The target is large ribosomal subunit protein uL29 from Streptococcus gordonii.

Target sequence: MKLNEVKEFVKELRGLSQEELAKRENELKKELFELRFQAAAGQLEQTARLKEVKKQIARIKTVQSEVK

Starting nanobody, numbered sequentially rather than by an antibody scheme: QVQLQESGGGLVQAGGSLRLSCAASRSISSFSALNWYRQPPGMQRELVATIDDGDMILYADSVKGRFTISRDRARNTVYLQMNSLKPEDTGVYYCNAEEEIGSGADSIDYWGQGTQVTVSS

The predicted pose of the binder on its target:
């Protein structure tokens, strides 16, 4: 994901409620589990996607810590 | 520096139970996810279970309803309770911890040395 896409993603996240952020985070965590499963089975050509999902989860956690 | 040490493996008859433990040298509250993997003889390693820092728990389909992951933050230990064991569950079980680093999206994986589980028919 390019820098300007990252900035837009984070801006979108800041517009979400804590409940919406948690839902988005859980959806990504389910995808992360499936990607980890594929990687362990030697089937993953999507190493970039696994890394990207981890990055998106981290960005959501950062925004969650900003909102009080 | 993080060290993970698995224990609790052994030989058990089919239908039996084992409880695996994974002791961490550092607080397990600092990890974003704690995972169990297994490697059956002559096969690829596979993800078995995960518990994350938000208490989301996920299992591989092959173990749902039989295995339970849990953790004890006071003892810095993660557990895998394995019930109704089958010969197909035989393998080396590995503890894995993921840690987020910096303010970025990157993480580090830590691995234990593994504990052997053998399920005889």

All structures and effects on binding described here are a prediction model's informed guesses, not measurements.

## Step 1: D52->I/D53->S

Two adjacent aspartates in the binder's CDR2 become an isoleucine and a serine. The starting design has no reliable placement on the target, so their original contacts are unknown. The pair is predicted to impair binding. The variant cannot be placed reliably either, which leaves no structural explanation.

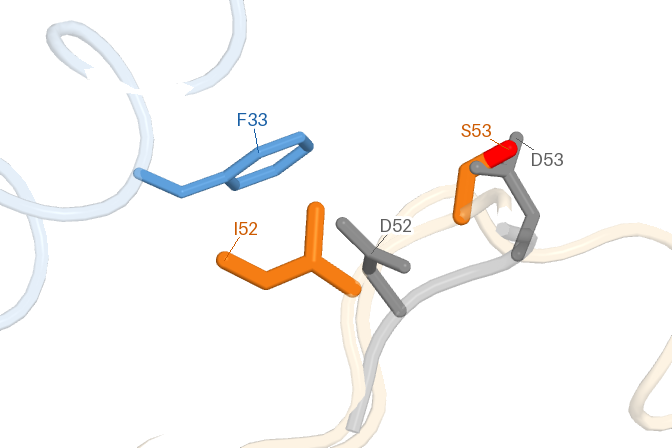
D52->I/D53->S near target F33, with the parent overlaid on the variant's pose; old side chains are gray, new ones orange and target residues blue. Only one of the repeated predictions is pictured each time, with dashes for its possible hydrogen bonds; the description keeps to bonds found in a majority of the models.

## Step 2: S32->M/G54->L

Larger hydrophobic side chains replace S32 in CDR1 and G54 in CDR2, neither of which has known partners. Predicted binding is reduced. The binding mode remains uncertain, so contacts cannot say which substitution is responsible.

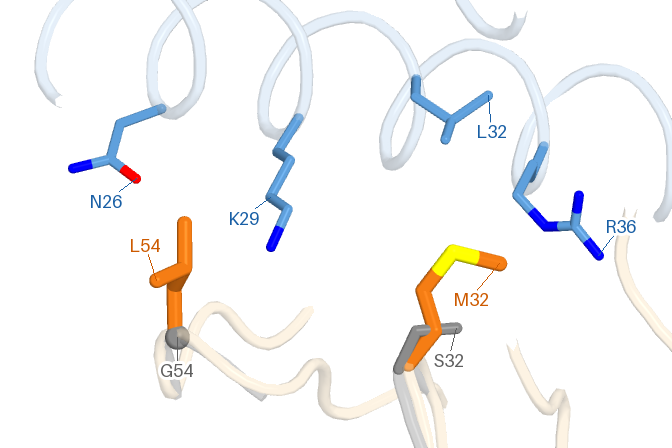
S32->M/G54->L with target N26, K29, L32 and R36, the parent overlaid on the variant's pose.

## Step 3: E100->D/D109->W

In CDR3 of the same unplaced parent, one acidic side chain is shortened and another becomes a bulky aromatic. This variant is predicted to bind more weakly. Again there is no trustworthy interface to interpret.

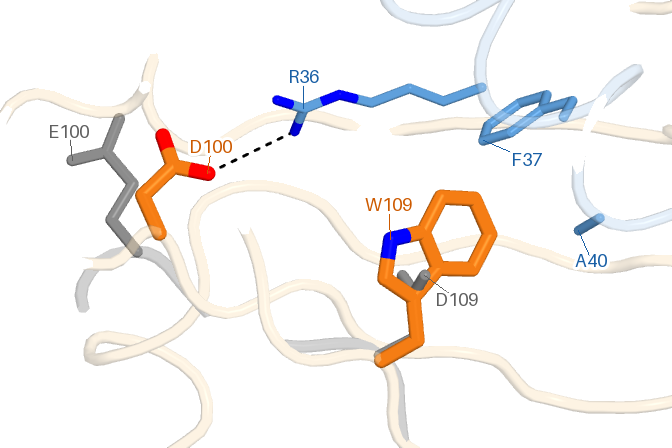
E100->D/D109->W with target R36, F37 and A40, the parent overlaid on the variant's pose.

## Step 4: S103->T/D106->W

These CDR3 substitutions add a methyl group at 103 and exchange a negative charge for an indole ring at 106. They are predicted to be damaging. With neither design docking convincingly, the cause stays open.

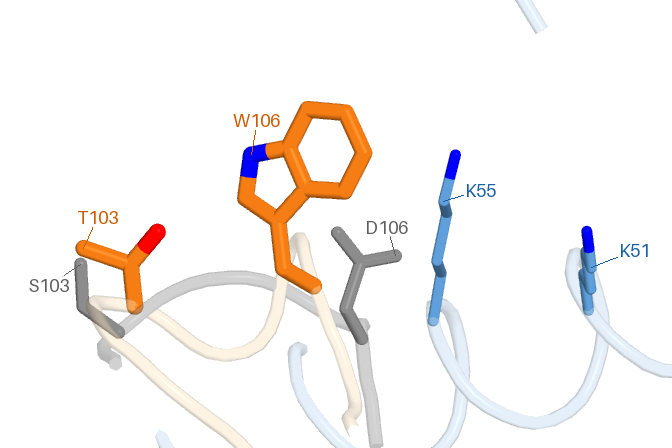
S103->T/D106->W beside target K51 and K55.

## Step 5: T50->D/L58->N

CDR2 becomes more polar, gaining an acid at 50 and an amide at 58, where the parent's contacts are undefined. Predicted binding is weaker. No dependable pose emerges to explain this, and the starting design remains the parent.

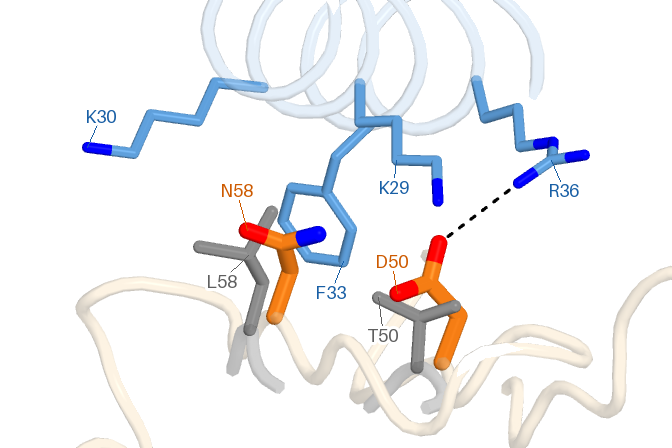
T50->D/L58->N with target K29, K30, F33 and R36.

## Step 6: Y59->F/A105->G

Y59 in CDR2 loses its hydroxyl and A105 in CDR3 its methyl group; neither has an assignable partner beforehand. The combination is predicted to improve binding greatly, and it becomes the parent.

The nanobody now has a credible pose, with F59 grazing target F33 and G105 lightly touching target K51, K54 and K55. Glycine may let CDR3 adopt a shape that fits this lysine-rich helix, but the contacts are slight and neither substitution can be credited alone.

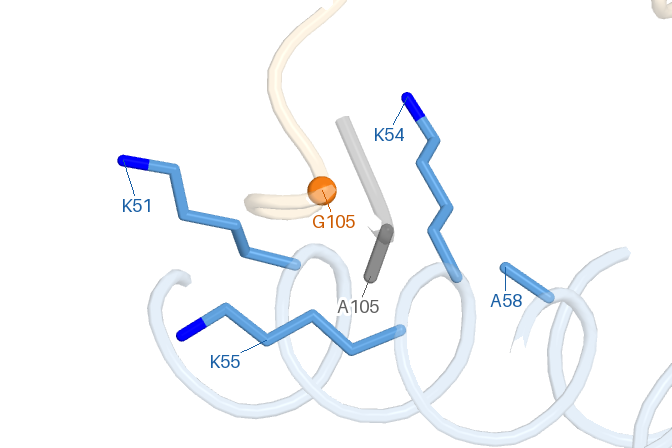
A105->G alongside target K51, K54, K55 and A58.

## Step 7: D52->W/L58->N

In the parent's CDR2, D52 rests against target K29 and forms a salt bridge with it, while L58 lies against target K30 and F33. Changing them to tryptophan and asparagine is predicted to be tolerated, with no clear gain, so the parent stays.

W52 spreads over target K29, L32 and R36, and N58 keeps only the contact with target F33. Broader packing at 52 plausibly offsets the lost interactions.

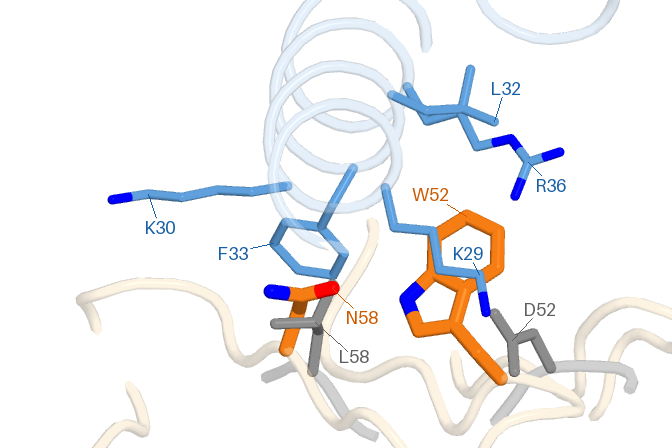
D52->W/L58->N with target K29, K30, L32, F33 and R36.

## Step 8: T50->V/F59->A/G104->A

In CDR2, T50 sits against target F33 and F59 brushes the same ring, while G104 in CDR3 just reaches target K51 and K55. The triple substitution is predicted to impair binding.

The new residues keep the same contacts, so these do not explain the loss. The missing threonine hydroxyl, the missing ring at 59 and a less flexible CDR3 are all candidates.

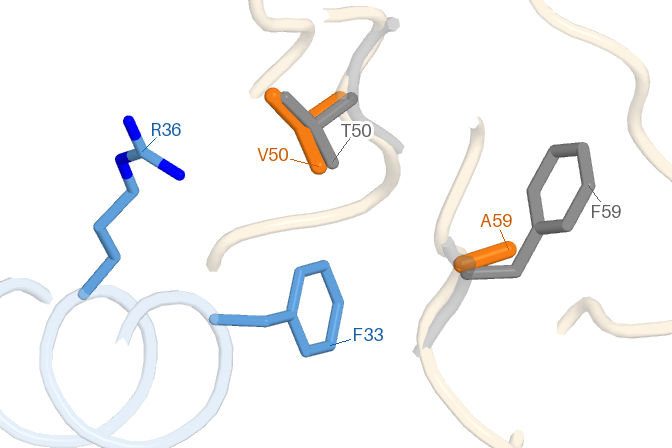
T50->V/F59->A near target F33 and R36.

## Step 9: D52->R/G105->Y

Arginine reverses the charge of D52, the salt-bridge partner of target K29. Tyrosine replaces G105, which skims target K51, K54 and K55. Predicted binding is much weaker, and the complex loses its defined pose.

Repulsion between R52 and target K29 is one likely cause, and a large ring where CDR3 may need glycine is another. This step cannot separate them.

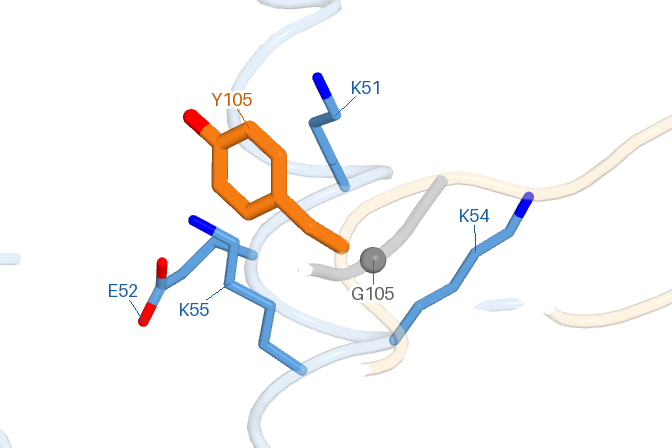
G105->Y with target K51, E52, K54 and K55, the variant overlaid on the parent's pose.

## Step 10: A33->P/G104->K

A33 in CDR1, in marginal contact with target R36, becomes proline. G104, at the edge of target K51 and K55, becomes lysine. Together they are predicted to be damaging.

P33 makes fuller contact with target R36, while K104 only grazes target K55. Any packing gain may be outweighed by a more constrained backbone or by bringing a positive charge toward the target's lysines.

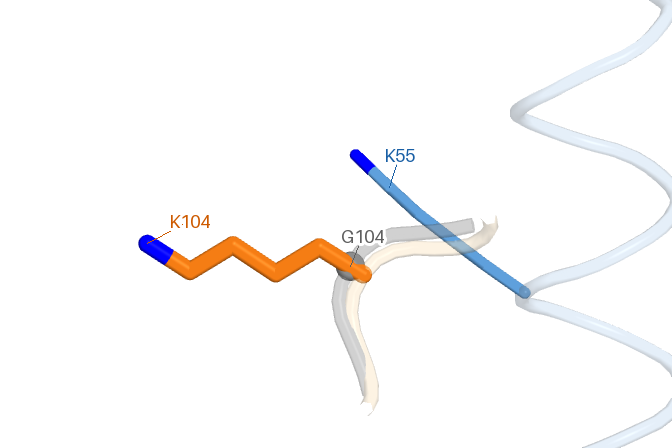
G104->K next to target K55.

## Step 11: A33->S/D52->W/L58->N

The pair from step 7 returns with a serine at 33. In the parent, A33 brushes target R36, D52 pairs with target K29, and L58 leans on target K30 and F33. Predicted binding is improved, and all three substitutions are carried forward.

W52 lies against target K29 and L32, and N58 against target F33. Binder D53 takes over the salt bridge to target K29, although it also comes near the like-charged target E25. Since this variant differs from that of step 7 only by A33->S, the serine makes the difference in this background. It has no persistent target contact here, so it may act indirectly, perhaps by shifting how the loops sit.

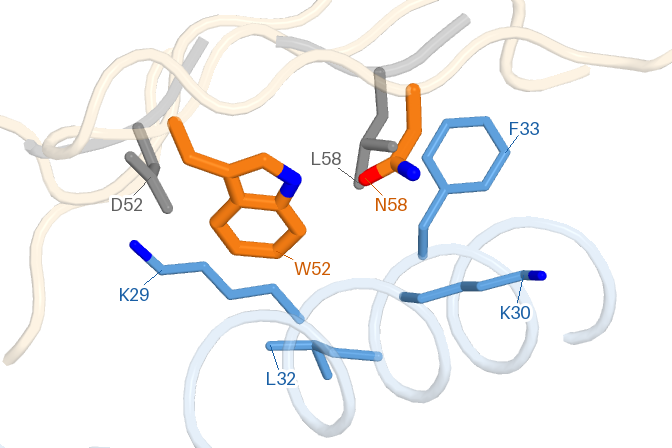
D52->W/L58->N with target K29, K30, L32 and F33.

## Step 12: T50->L/E100->S

T50, which contacts target F33, grows to leucine. E100 in CDR3, lightly touching target K54, shrinks to serine. The variant is predicted to bind far more weakly.

L50 still meets target F33, and S100 has no lasting partner. Such modest contact changes do not account for so large a drop. Leucine may fit poorly at 50, or removing an acid may weaken attraction to the basic target surface.

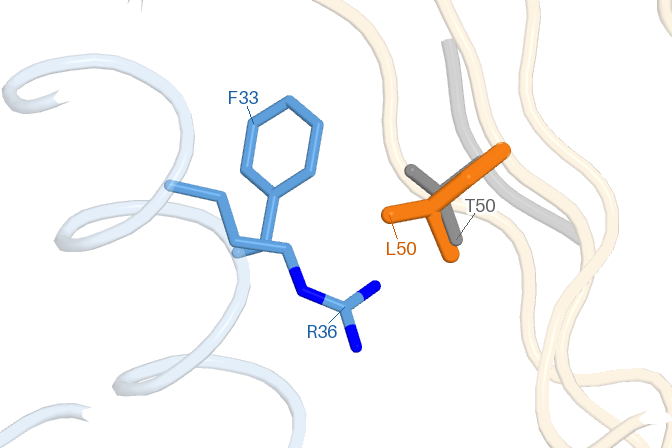
T50->L beside target F33 and R36.

## Step 13: T50->W/E98->W/E100->W

Tryptophan replaces T50, next to target F33, and two CDR3 glutamates. Of these, E98 forms salt bridges with target R36 and K54, and E100 skims target K54. Predicted binding is sharply reduced.

The variant can no longer be positioned with confidence. Tryptophan cannot replace the charge pairing of E98, and so much added bulk probably crowds the interface, though each substitution's share is unknown.

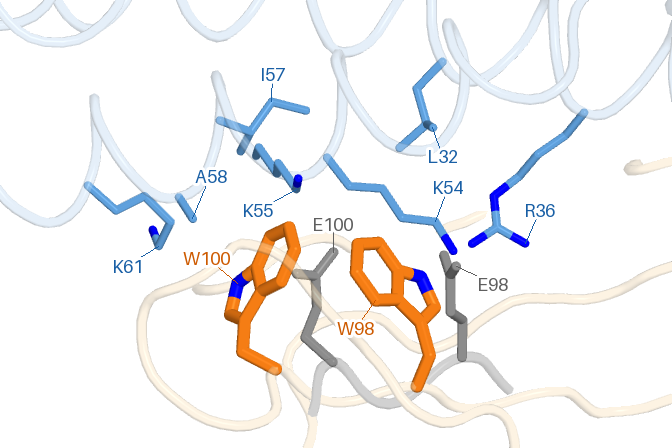
E98->W/E100->W with target L32, R36, K54, K55, I57, A58 and K61.

## Step 14: W52->Y/D53->N/S103->E

The parent's W52 covers target K29 and L32, and D53 bridges to target K29 and K61 while lying near target E25. S103 in CDR3 has glancing contact with target K55 and A58. The substitutions are predicted to impair binding.

Y52 rests on target K29 and hydrogen-bonds to its backbone, but misses target L32. N53 has no stable contact, E103 only brushes target K55, and binder E98 loses its salt bridge to target R36. The new hydrogen bond apparently does not repay the lost packing and charge pairs.

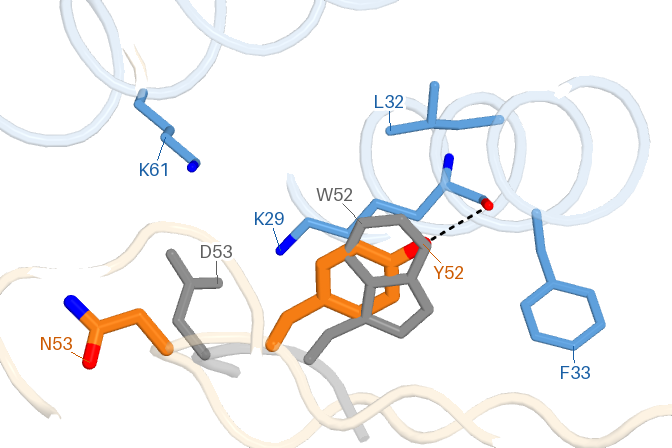
W52->Y/D53->N with target K29, L32, F33 and K61.

## Step 15: T50->G/N58->D

Both of these CDR2 residues sit against target F33; one loses its side chain and the other gains a negative charge. The change is predicted to be severely damaging, and no reliable pose remains.

Glycine probably leaves a gap beside the target's ring, while aspartate would be costly to bury against it. Either could disrupt this patch.

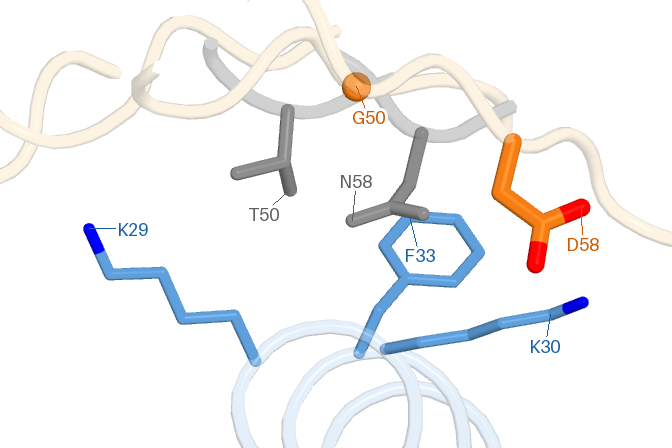
T50->G/N58->D near target K29, K30 and F33.

## Step 16: S107->T/D109->S

In CDR3, S107 hydrogen-bonds to target K54, and D109 makes only faint contact with target R36. Substituting threonine and serine is predicted to be advantageous, and this variant becomes the parent.

T107 keeps the hydrogen bond, while S109 has no consistent target contact. The larger changes occur nearby: binder E98 settles against target R36, and E100 gains packing and a salt bridge with target K61. Meanwhile, the salt bridges from E98 to target K54 and from D106 to target K51 disappear. The benefit may come from CDR3 reseating itself, and it cannot be assigned to one substitution.

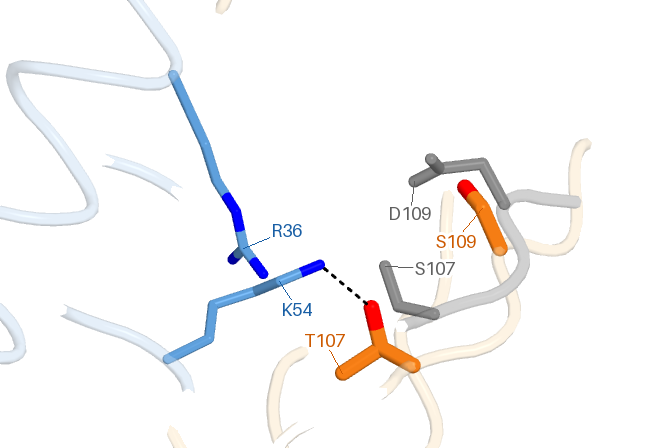
S107->T/D109->S with target R36 and K54.

## Step 17: W52->E/N58->F

Glutamate replaces the W52 ring that lies over target K29 and L32, and phenylalanine replaces N58 beside target F33. Predicted binding is far weaker.

E52 touches target K29 and forms a salt bridge with target R36, and F58 contacts target K29, K30 and F33. Binder D53 gains a backbone hydrogen bond with target K29, and E98 regains its bridge to target K54. However, position 52 loses target L32, framework E46 leaves target F37, E98 no longer lies against target R36, and M56 moves from target K30 to E25. This suggests a shift into a poorer overall fit, despite the attractive new contacts.

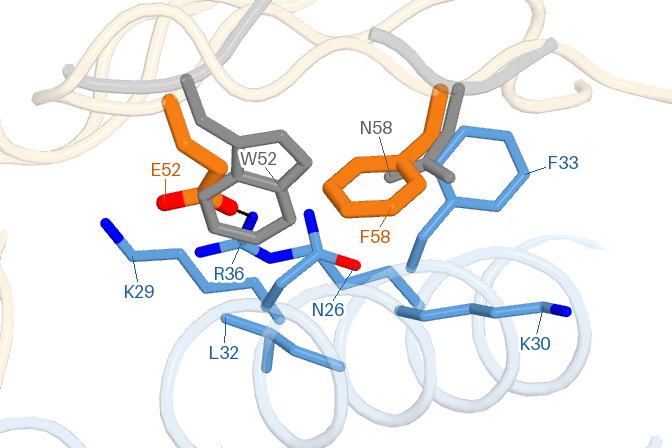
W52->E/N58->F with target N26, K29, K30, L32, F33 and R36.

## Step 18: W52->L/S103->G

W52, still against target K29 and L32, becomes a smaller hydrophobic residue. S103, which just reaches target A58 and T62, becomes glycine. The pair is predicted to impair binding greatly.

The pose turns uncertain, so no new contacts can be read. Leucine may be too small to stand in for the indole, or another glycine may loosen CDR3 too much.

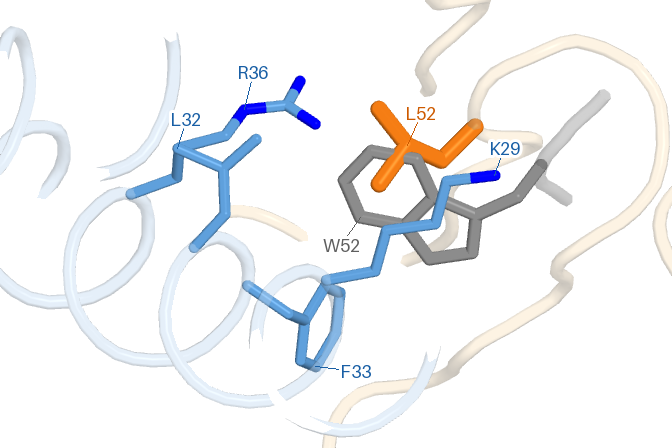
W52->L near target K29, L32, F33 and R36.

## The final design and what the target wants

The best design is the one from step 16, carrying A33->S/D52->W/L58->N/Y59->F/A105->G/S107->T/D109->S. It has a confidently modelled interface and is predicted to bind much more tightly than the starting nanobody.

Final sequence: QVQLQESGGGLVQAGGSLRLSCAASRSISSFSSLNWYRQPPGMQRELVATIWDGDMINFADSVKGRFTISRDRARNTVYLQMNSLKPEDTGVYYCNAEEEIGSGGDTISYWGQGTQVTVSS

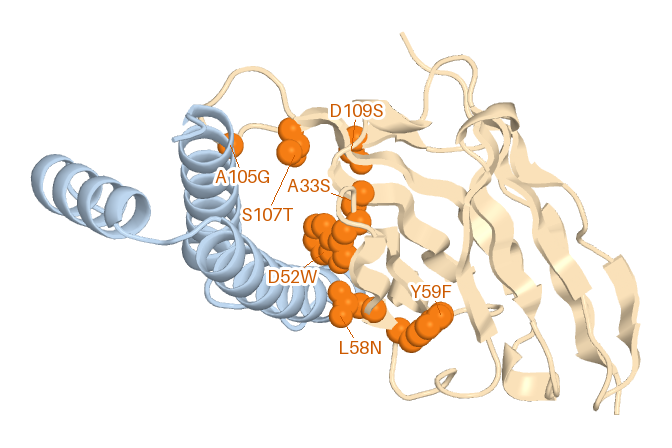
The whole final complex, with the target pale blue, the binder pale orange and side chains that differ from the start as orange spheres.

The predictions favor a binder that covers the exposed hydrophobic residues on this helical target. Target F33 is met by binder L47, T50 and N58, target F37 by framework E46, L47 and A60, and target A40 by framework Y37. Binder W52 supplies a broad aromatic face for target K29 and L32, and M56 lies along target N26 and K30.

Around this patch, they favor acidic and small polar side chains facing the target's positive charges. Binder D53 pairs with target K29 and K61, E98 with target R36, and E100 with target K61. T107 hydrogen-bonds to target K54 and, in the final model, S33 does so to target R36. F59 and G105 make little direct contact but are worth keeping together, since the defined pose arrives with them.

The predictions disfavor variants that remove the acids at 53, 98 or 100, add positive charge at 52 or 104, or replace W52 once S33 and N58 are present. Every variant that alters T50 also has weaker predicted binding, making threonine the safest choice there. All of these substitutions come combined with others, so they are cautions rather than proven single-residue rules.